# Swapping antibody side chains against an IS110 transposase

A helical lysine, met by acidic and aromatic antibody side chains, is the landmark of this site on a bacterial IS110 family transposase. The binder is an antibody Fv. All structures and outcomes here are computed, so experiments might tell a different story.

Target sequence: MIENLKTIPGVSSKTIAAVISECGDLSRFKTPIKFIGYLGLFPTENSSGNSKSTGHLSKRGSSLAKHALYMASVSCLLHNKELKQYYDTKKSQGKSKQEGIIAVARKLATIIYSIFRYNTPYDPSRVFSKS

Starting design: VH: EVQLVQSGAEVKKPGASVKVSCKASGYTIADYIMYWVRQAPGQGLEWIGEISSKFRYTNFNEKFKSRATLTVDTSTSTAYLELSSLRSEDTAVYYCARLGYDDYWGQGTLVTVSS VL: DIQMTQSPSSLSASVGDRVTITCKASQNIGSYLAWFQQKPGKAPKGLIRSAKYLESGVPSRFSGSGSGTDFTLTISSLQPEDFATYYCQQDTIFYVTFGQGTKVEIK

In silico complex, binder last:
Amino acid sequence: MIENLKTIPGVSSKTIAAVISECGDLSRFKTPIKFIGYLGLFPTENSSGNSKSTGHLSKRGSSLAKHALYMASVSCLLHNKELKQYYDTKKSQGKSKQEGIIAVARKLATIIYSIFRYNTPYDPSRVFSKS
Amino acid sequence: EVQLVQSGAEVKKPGASVKVSCKASGYTIADYIMYWVRQAPGQGLEWIGEISSKFRYTNFNEKFKSRATLTVDTSTSTAYLELSSLRSEDTAVYYCARLGYDDYWGQGTLVTVSS
Amino acid sequence: DIQMTQSPSSLSASVGDRVTITCKASQNIGSYLAWFQQKPGKAPKGLIRSAKYLESGVPSRFSGSGSGTDFTLTISSLQPEDFATYYCQQDTIFYVTFGQGTKVEIK
């Protein structure tokens, strides 16, 4: 589990620890979208499209995990060529730096959820389109 | 309409600190990175640093990292740059900015450091 | 640290001239380049983002091109309000750097 998460280039043990300590067993989220919503990674907290702050039970704010994922996303722009390419695509579409980093953070959260759920190493072919 | 309104000009002695404010209106300050840039008289633009309060992210030009502090007070929609241990070379106009969509810049704050 | 070098440092031109300003990055920055205009005593104004996309309200006589290390700002027909200093800026996440500026003066 932890060893598989460490296979993501640009993700540190500190990032993994922050996510697991704040979020617990990620299988409690039915979908990656629910996990992303719990983390507060959607564009606006005022939108009905965002998950409500469901962490008010014990994980309210998820601010440690949110911060860790944002910083890991920044790290991935140096160390993970697939996520760098994903960011480059967002920037070529006219997105701001913050919008691009948040998009990477959402993609990274999806990857983390998938690795946790399937107990498999990082496999970019599962997340990124091939043609 | 998006506006960034900065605090007034400051005159400081070497060794002092200055705190420049930047009040944002027309948008949610936490949703965007706030950039800080300065321009010494007759010189070009120099990036100081940036902050995203929502994600507790800051990043600094290494030149300023030990002396600059960036904060955001979301309740007042105000960003702050504090620069300590001022030197005469710090005399400049200081700008806050929201960059990357349509750009929005504050009007600038002149900080003069002189004996 | 990524260095941005603009050419020329200054130029003189007449209304109606085609003006070209170049910006060279010390390493590949993809399309992470913006162009700004600044008039004396004023804050900078964004012109171009992501190398080629005009900011809202920017006249179509302005255009940007390039990727990687070599970028160009072009003013197809210079107008009296275009006499200003122009800066390129890169933002590859970890460092934001500006070019040294290009002053466009009336001939």

Numbering is sequential along each chain. Binder residues are marked VH or VL, and unmarked ones belong to the target. Each mutant is compared with the baseline, the best design so far.

## 1. VH Y35N

What happens when asparagine replaces this CDR-H1 tyrosine? The mutant ranks lower. VH Y35 rests against target K97, whereas the shorter asparagine finds no steady partner. New contacts form with S96, K97 and Q98, but VL S50 and VL Y53 lose hydrogen bonds to the target backbone, suggesting that the disturbance reaches both chains.

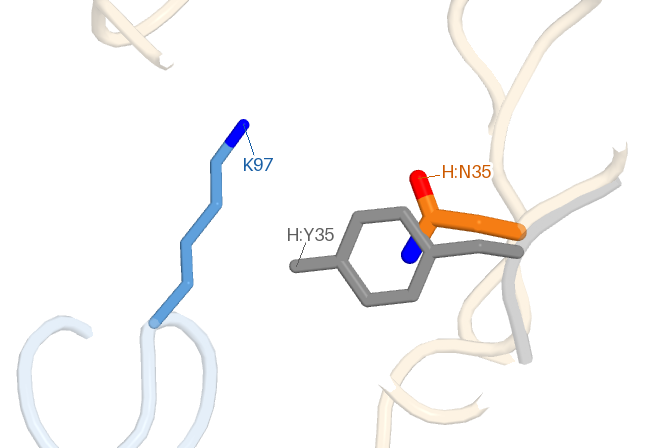
VH Y35N near K97, with the old side chain gray, the new one orange and the target blue. Dashes in these pictures mark polar contacts in a single prediction; the text goes by what most predictions agree on, which may be fewer bonds.

## 2. VL D91Y

How does tyrosine fare in place of this CDR-L3 aspartate? Computed binding drops sharply. VL D91 lies against K97 and forms a salt bridge with it, while the mutant cannot be placed reliably. Lost charge and added bulk are both plausible causes.

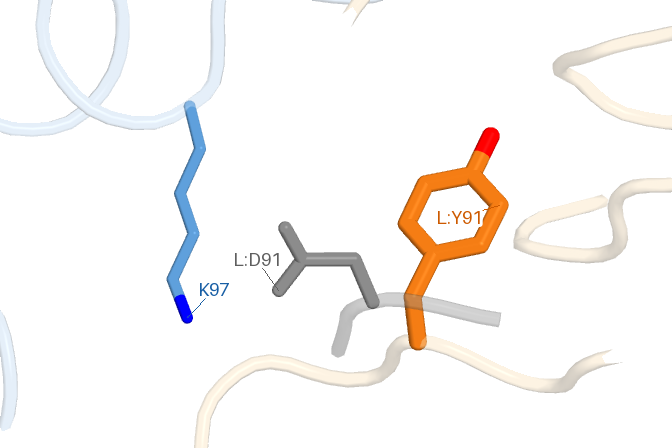
VL D91Y beside target K97.

## 3. VH Y57F

What does removing a hydroxyl in CDR-H2 do? It is predicted to impair binding severely. VH Y57 sits against Y70 and M71, and the mutant's position is uncertain. Phenylalanine keeps the ring, so those contacts do not explain the loss.

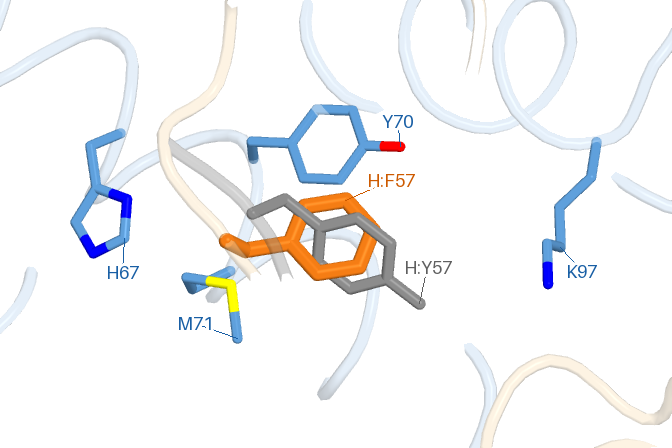
VH Y57F with target H67, Y70, M71 and K97.

## 4. VH Y35T

How does threonine compare with the CDR-H1 tyrosine? It ranks far lower. No dependable bound arrangement emerges. Like asparagine, this small polar residue probably cannot reproduce tyrosine's fit against K97.

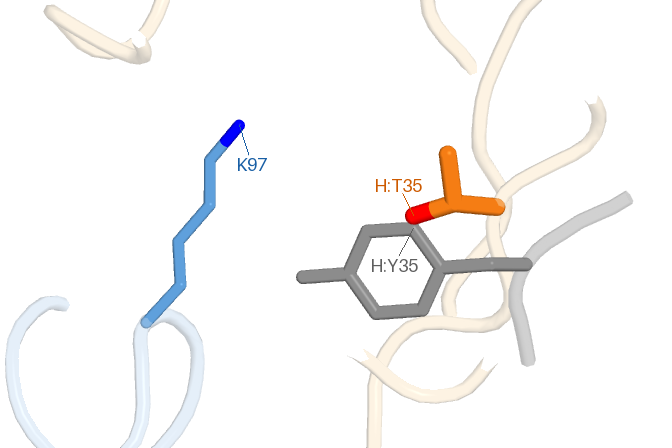
VH Y35T beside target K97.

## 5. VL D91L

What if the CDR-L3 aspartate becomes leucine? Computed binding goes down steeply. The complex is too uncertain to read contacts from. Leucine is close to aspartate in shape but cannot form a salt bridge with K97, which points to charge as important.

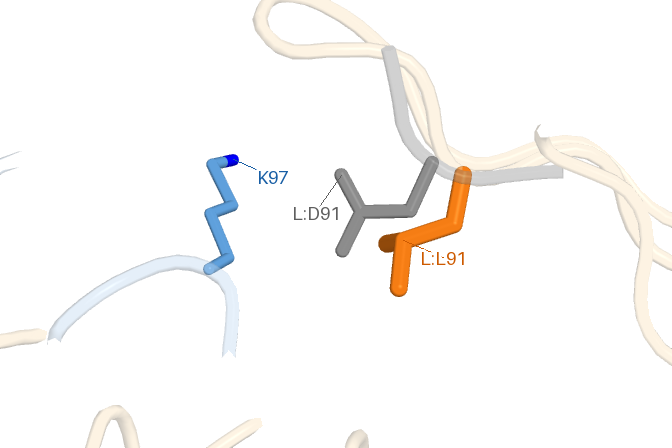
VL D91L beside target K97.

## 6. VH F55V

What follows from trading this CDR-H2 ring for valine? The mutant ranks far lower. VH F55 nestles among K66, Y70, Q98 and I102, with its backbone hydrogen-bonded to H67. Valine yields no convincing placement and is probably too short to span that surface.

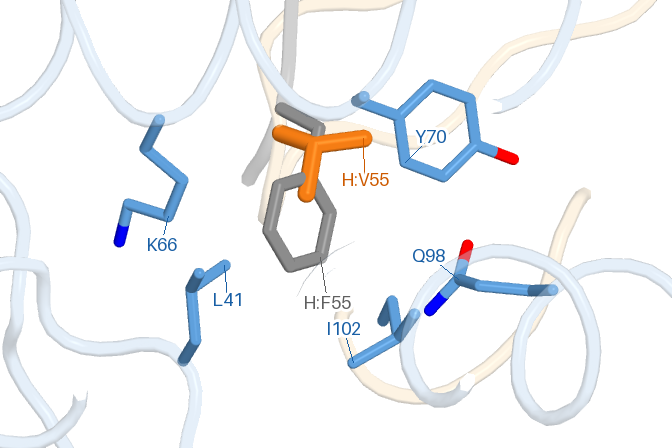
VH F55V among target L41, K66, Y70, Q98 and I102.

## 7. VH D31Y

Does swapping a CDR-H1 aspartate for tyrosine matter? Predicted binding is about the same, and the baseline stays. Both residues hydrogen-bond to Q98 through their backbone, which may explain why the side chain makes little difference.

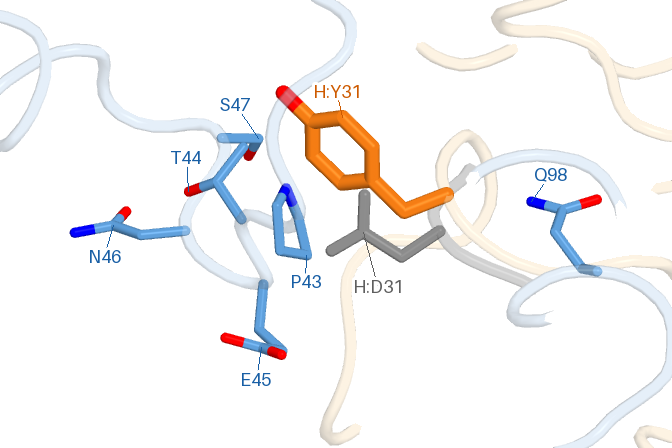
VH D31Y near target P43 through S47 and Q98.

## 8. VH K54W

What does tryptophan do in place of this CDR-H2 lysine? The swap is predicted to impair binding. Lysine only grazes T44 and K66, while tryptophan presses against L41, F42 and I102. The antibody shifts, however, separating VH Y35 from K97 and VH Y57 from M71, and VH R56 stops packing against H67. The new hydrophobic contacts apparently do not repay those losses.

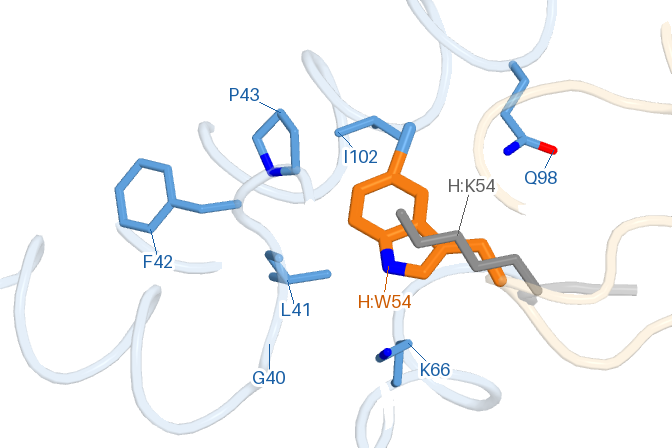
VH K54W with target L41, F42, K66, Q98 and I102.

## 9. VL I93V

What comes of trimming one carbon from this CDR-L3 isoleucine? Computed binding goes up, and the mutant becomes the baseline. Valine keeps the contacts with V74, L77 and K97, and exchanges I101 for Y87. A smaller branched side chain may settle more comfortably into this largely hydrophobic patch.

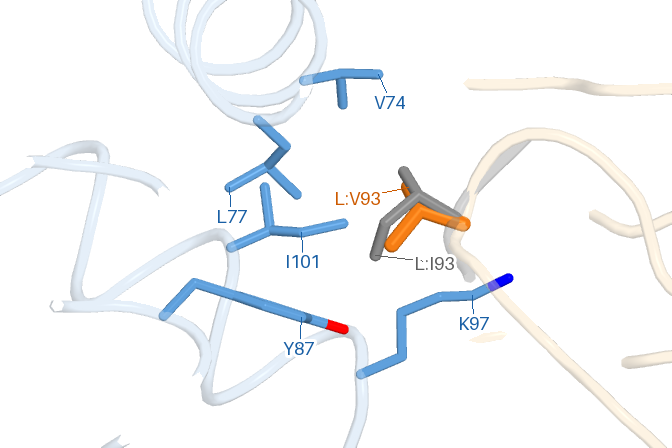
VL I93V among target V74, L77, Y87, K97 and I101.

## 10. VL T92S

And trimming the neighboring threonine to serine? This mutant ranks lower. Threonine has no lasting target contact, and serine merely brushes K84. Among other rearrangements, VL V93 leaves Y87 and K97 and picks up L78, so the threonine may help shape the loop.

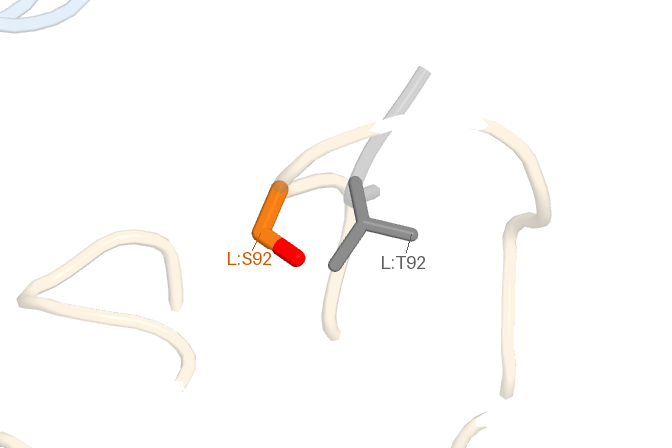
VL T92S, with no target residue close enough to draw.

## 11. VL D91E

How does a longer acid fare in CDR-L3? Computed binding goes down. Glutamate keeps the salt bridge to K97, but neither it nor VL V93 now packs against that lysine. VH D31 gains a hydrogen bond to T44. Beyond its charge, aspartate's short reach seems to matter at VL 91.

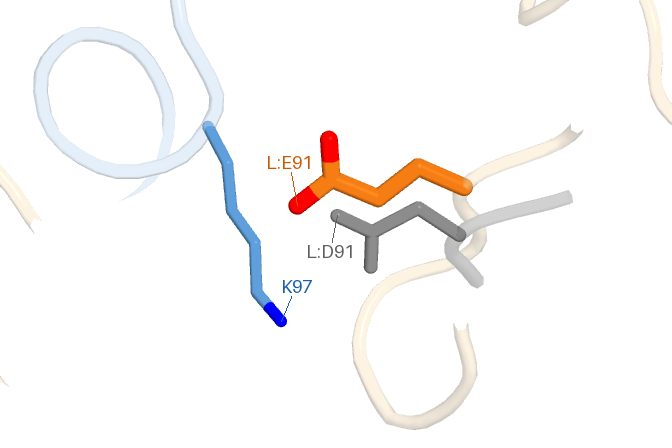
VL D91E beside target K97.

## 12. VH Y35F

What if this CDR-H1 tyrosine keeps its ring but sheds its hydroxyl? Predicted binding falls steeply. Tyrosine leans on K97, whereas the mutant has no trustworthy placement. Together with the asparagine and threonine swaps, this suggests that the whole side chain matters, though the contacts reveal no role for the hydroxyl.

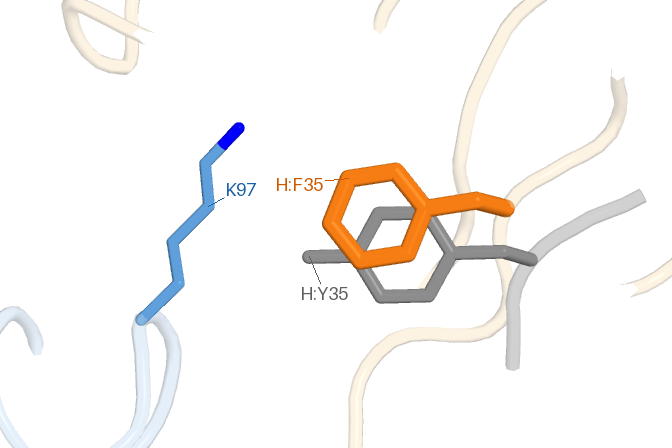
VH Y35F beside target K97.

## 13. VH D31Y

How does this CDR-H1 swap behave with VL I93V present? The ranking is essentially unchanged, and the swap is not kept. The backbone hydrogen bond to Q98 persists and the ring now touches T44. VH K54 also comes near the like-charged K66, possibly offsetting any gain.

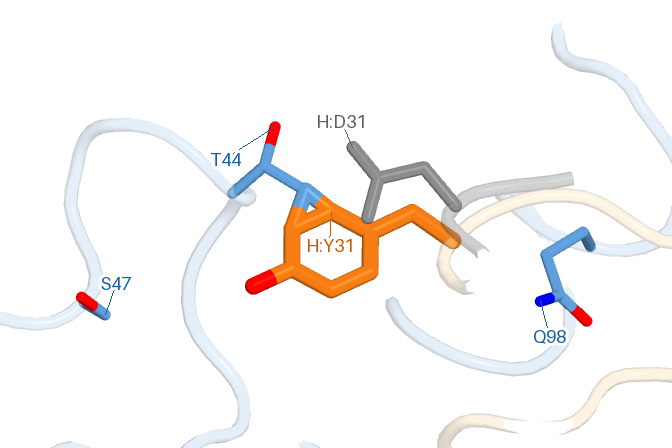
VH D31Y with target T44, S47 and Q98.

## 14. VH E50P

What is the effect of proline in place of this CDR-H2 glutamate? The mutant ranks far lower. VH E50 forms a salt bridge with K97, and no reliable complex emerges after the swap. Proline removes the charge and constrains the backbone, and either could be responsible.

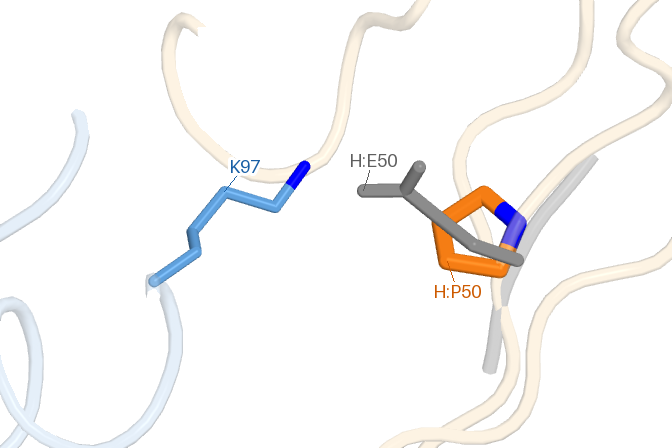
VH E50P laid onto the baseline's pose, beside target K97.

## 15. VL G30Y

What happens when a CDR-L1 glycine becomes tyrosine? The swap is predicted to improve binding and joins the baseline. Glycine has no steady partner, while the ring lies against K84. VL Y32 also gains a hydrogen bond to K84, and VH Y101 gains packing with E99. An aromatic face suits lysine's long hydrocarbon stem, which may account for the benefit.

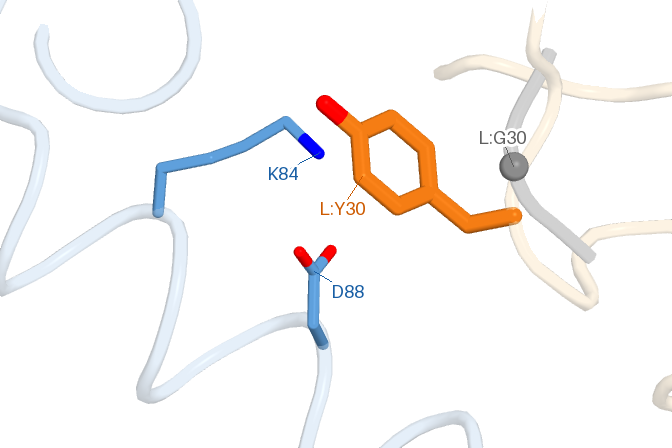
VL G30Y near target K84 and D88.

## 16. VH K54R

How does arginine compare with the CDR-H2 lysine? Computed binding holds roughly level, so lysine stays. In this baseline it hydrogen-bonds to T44. Arginine instead approaches the positive K59 and K66, and VH Y101 loses contact with S96. These changes look unfavorable and leave the even result unexplained.

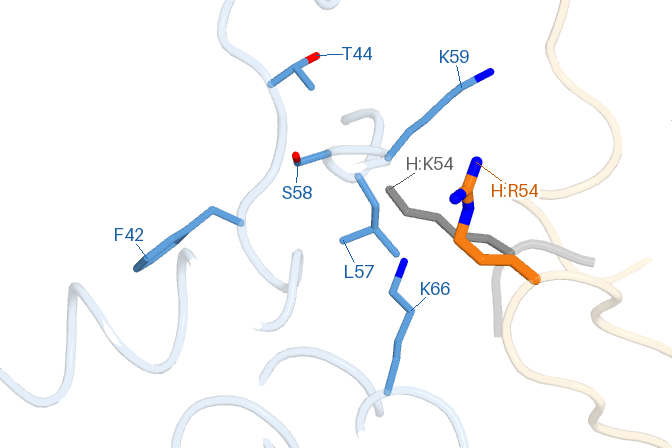
VH K54R with target F42, T44, K59 and K66.

## What the target wants

The best design carries VL I93V and VL G30Y. It ranks far higher than the start, with moderate confidence in its predicted interface.

Final design: VH: EVQLVQSGAEVKKPGASVKVSCKASGYTIADYIMYWVRQAPGQGLEWIGEISSKFRYTNFNEKFKSRATLTVDTSTSTAYLELSSLRSEDTAVYYCARLGYDDYWGQGTLVTVSS VL: DIQMTQSPSSLSASVGDRVTITCKASQNIYSYLAWFQQKPGKAPKGLIRSAKYLESGVPSRFSGSGSGTDFTLTISSLQPEDFATYYCQQDTVFYVTFGQGTKVEIK

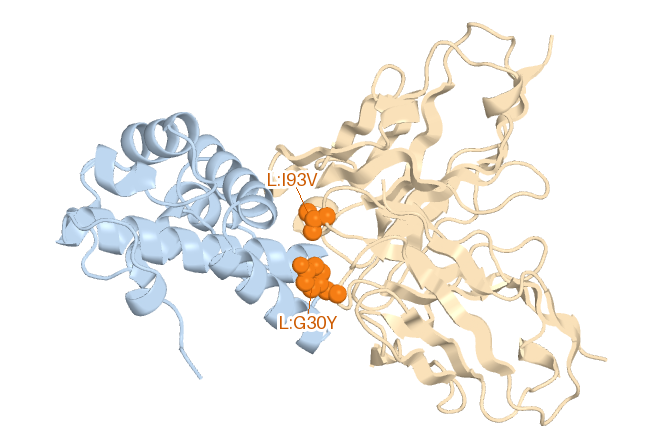
The final complex, with the target pale blue, the binder pale orange and the VL I93V and VL G30Y side chains as orange spheres.

The predictions favor enclosing K97 with glutamate at VH 50, aspartate at VL 91 and tyrosine at VH 35. Around Y70, they favor aromatic rings, specifically phenylalanine at VH 55 and tyrosine at VH 57. A compact valine at VL 93 suits the patch formed by V74, L77 and Y87, with threonine kept at VL 92, while tyrosine at VL 30 extends the interface to K84.

VH 31 tolerates tyrosine and VH 54 tolerates arginine, without predicted gain. The predictions argue against removing either acid beside K97, lengthening VL D91, shrinking VH F55, stripping the hydroxyl from VH Y35 or VH Y57, or placing a bulky tryptophan at VH 54.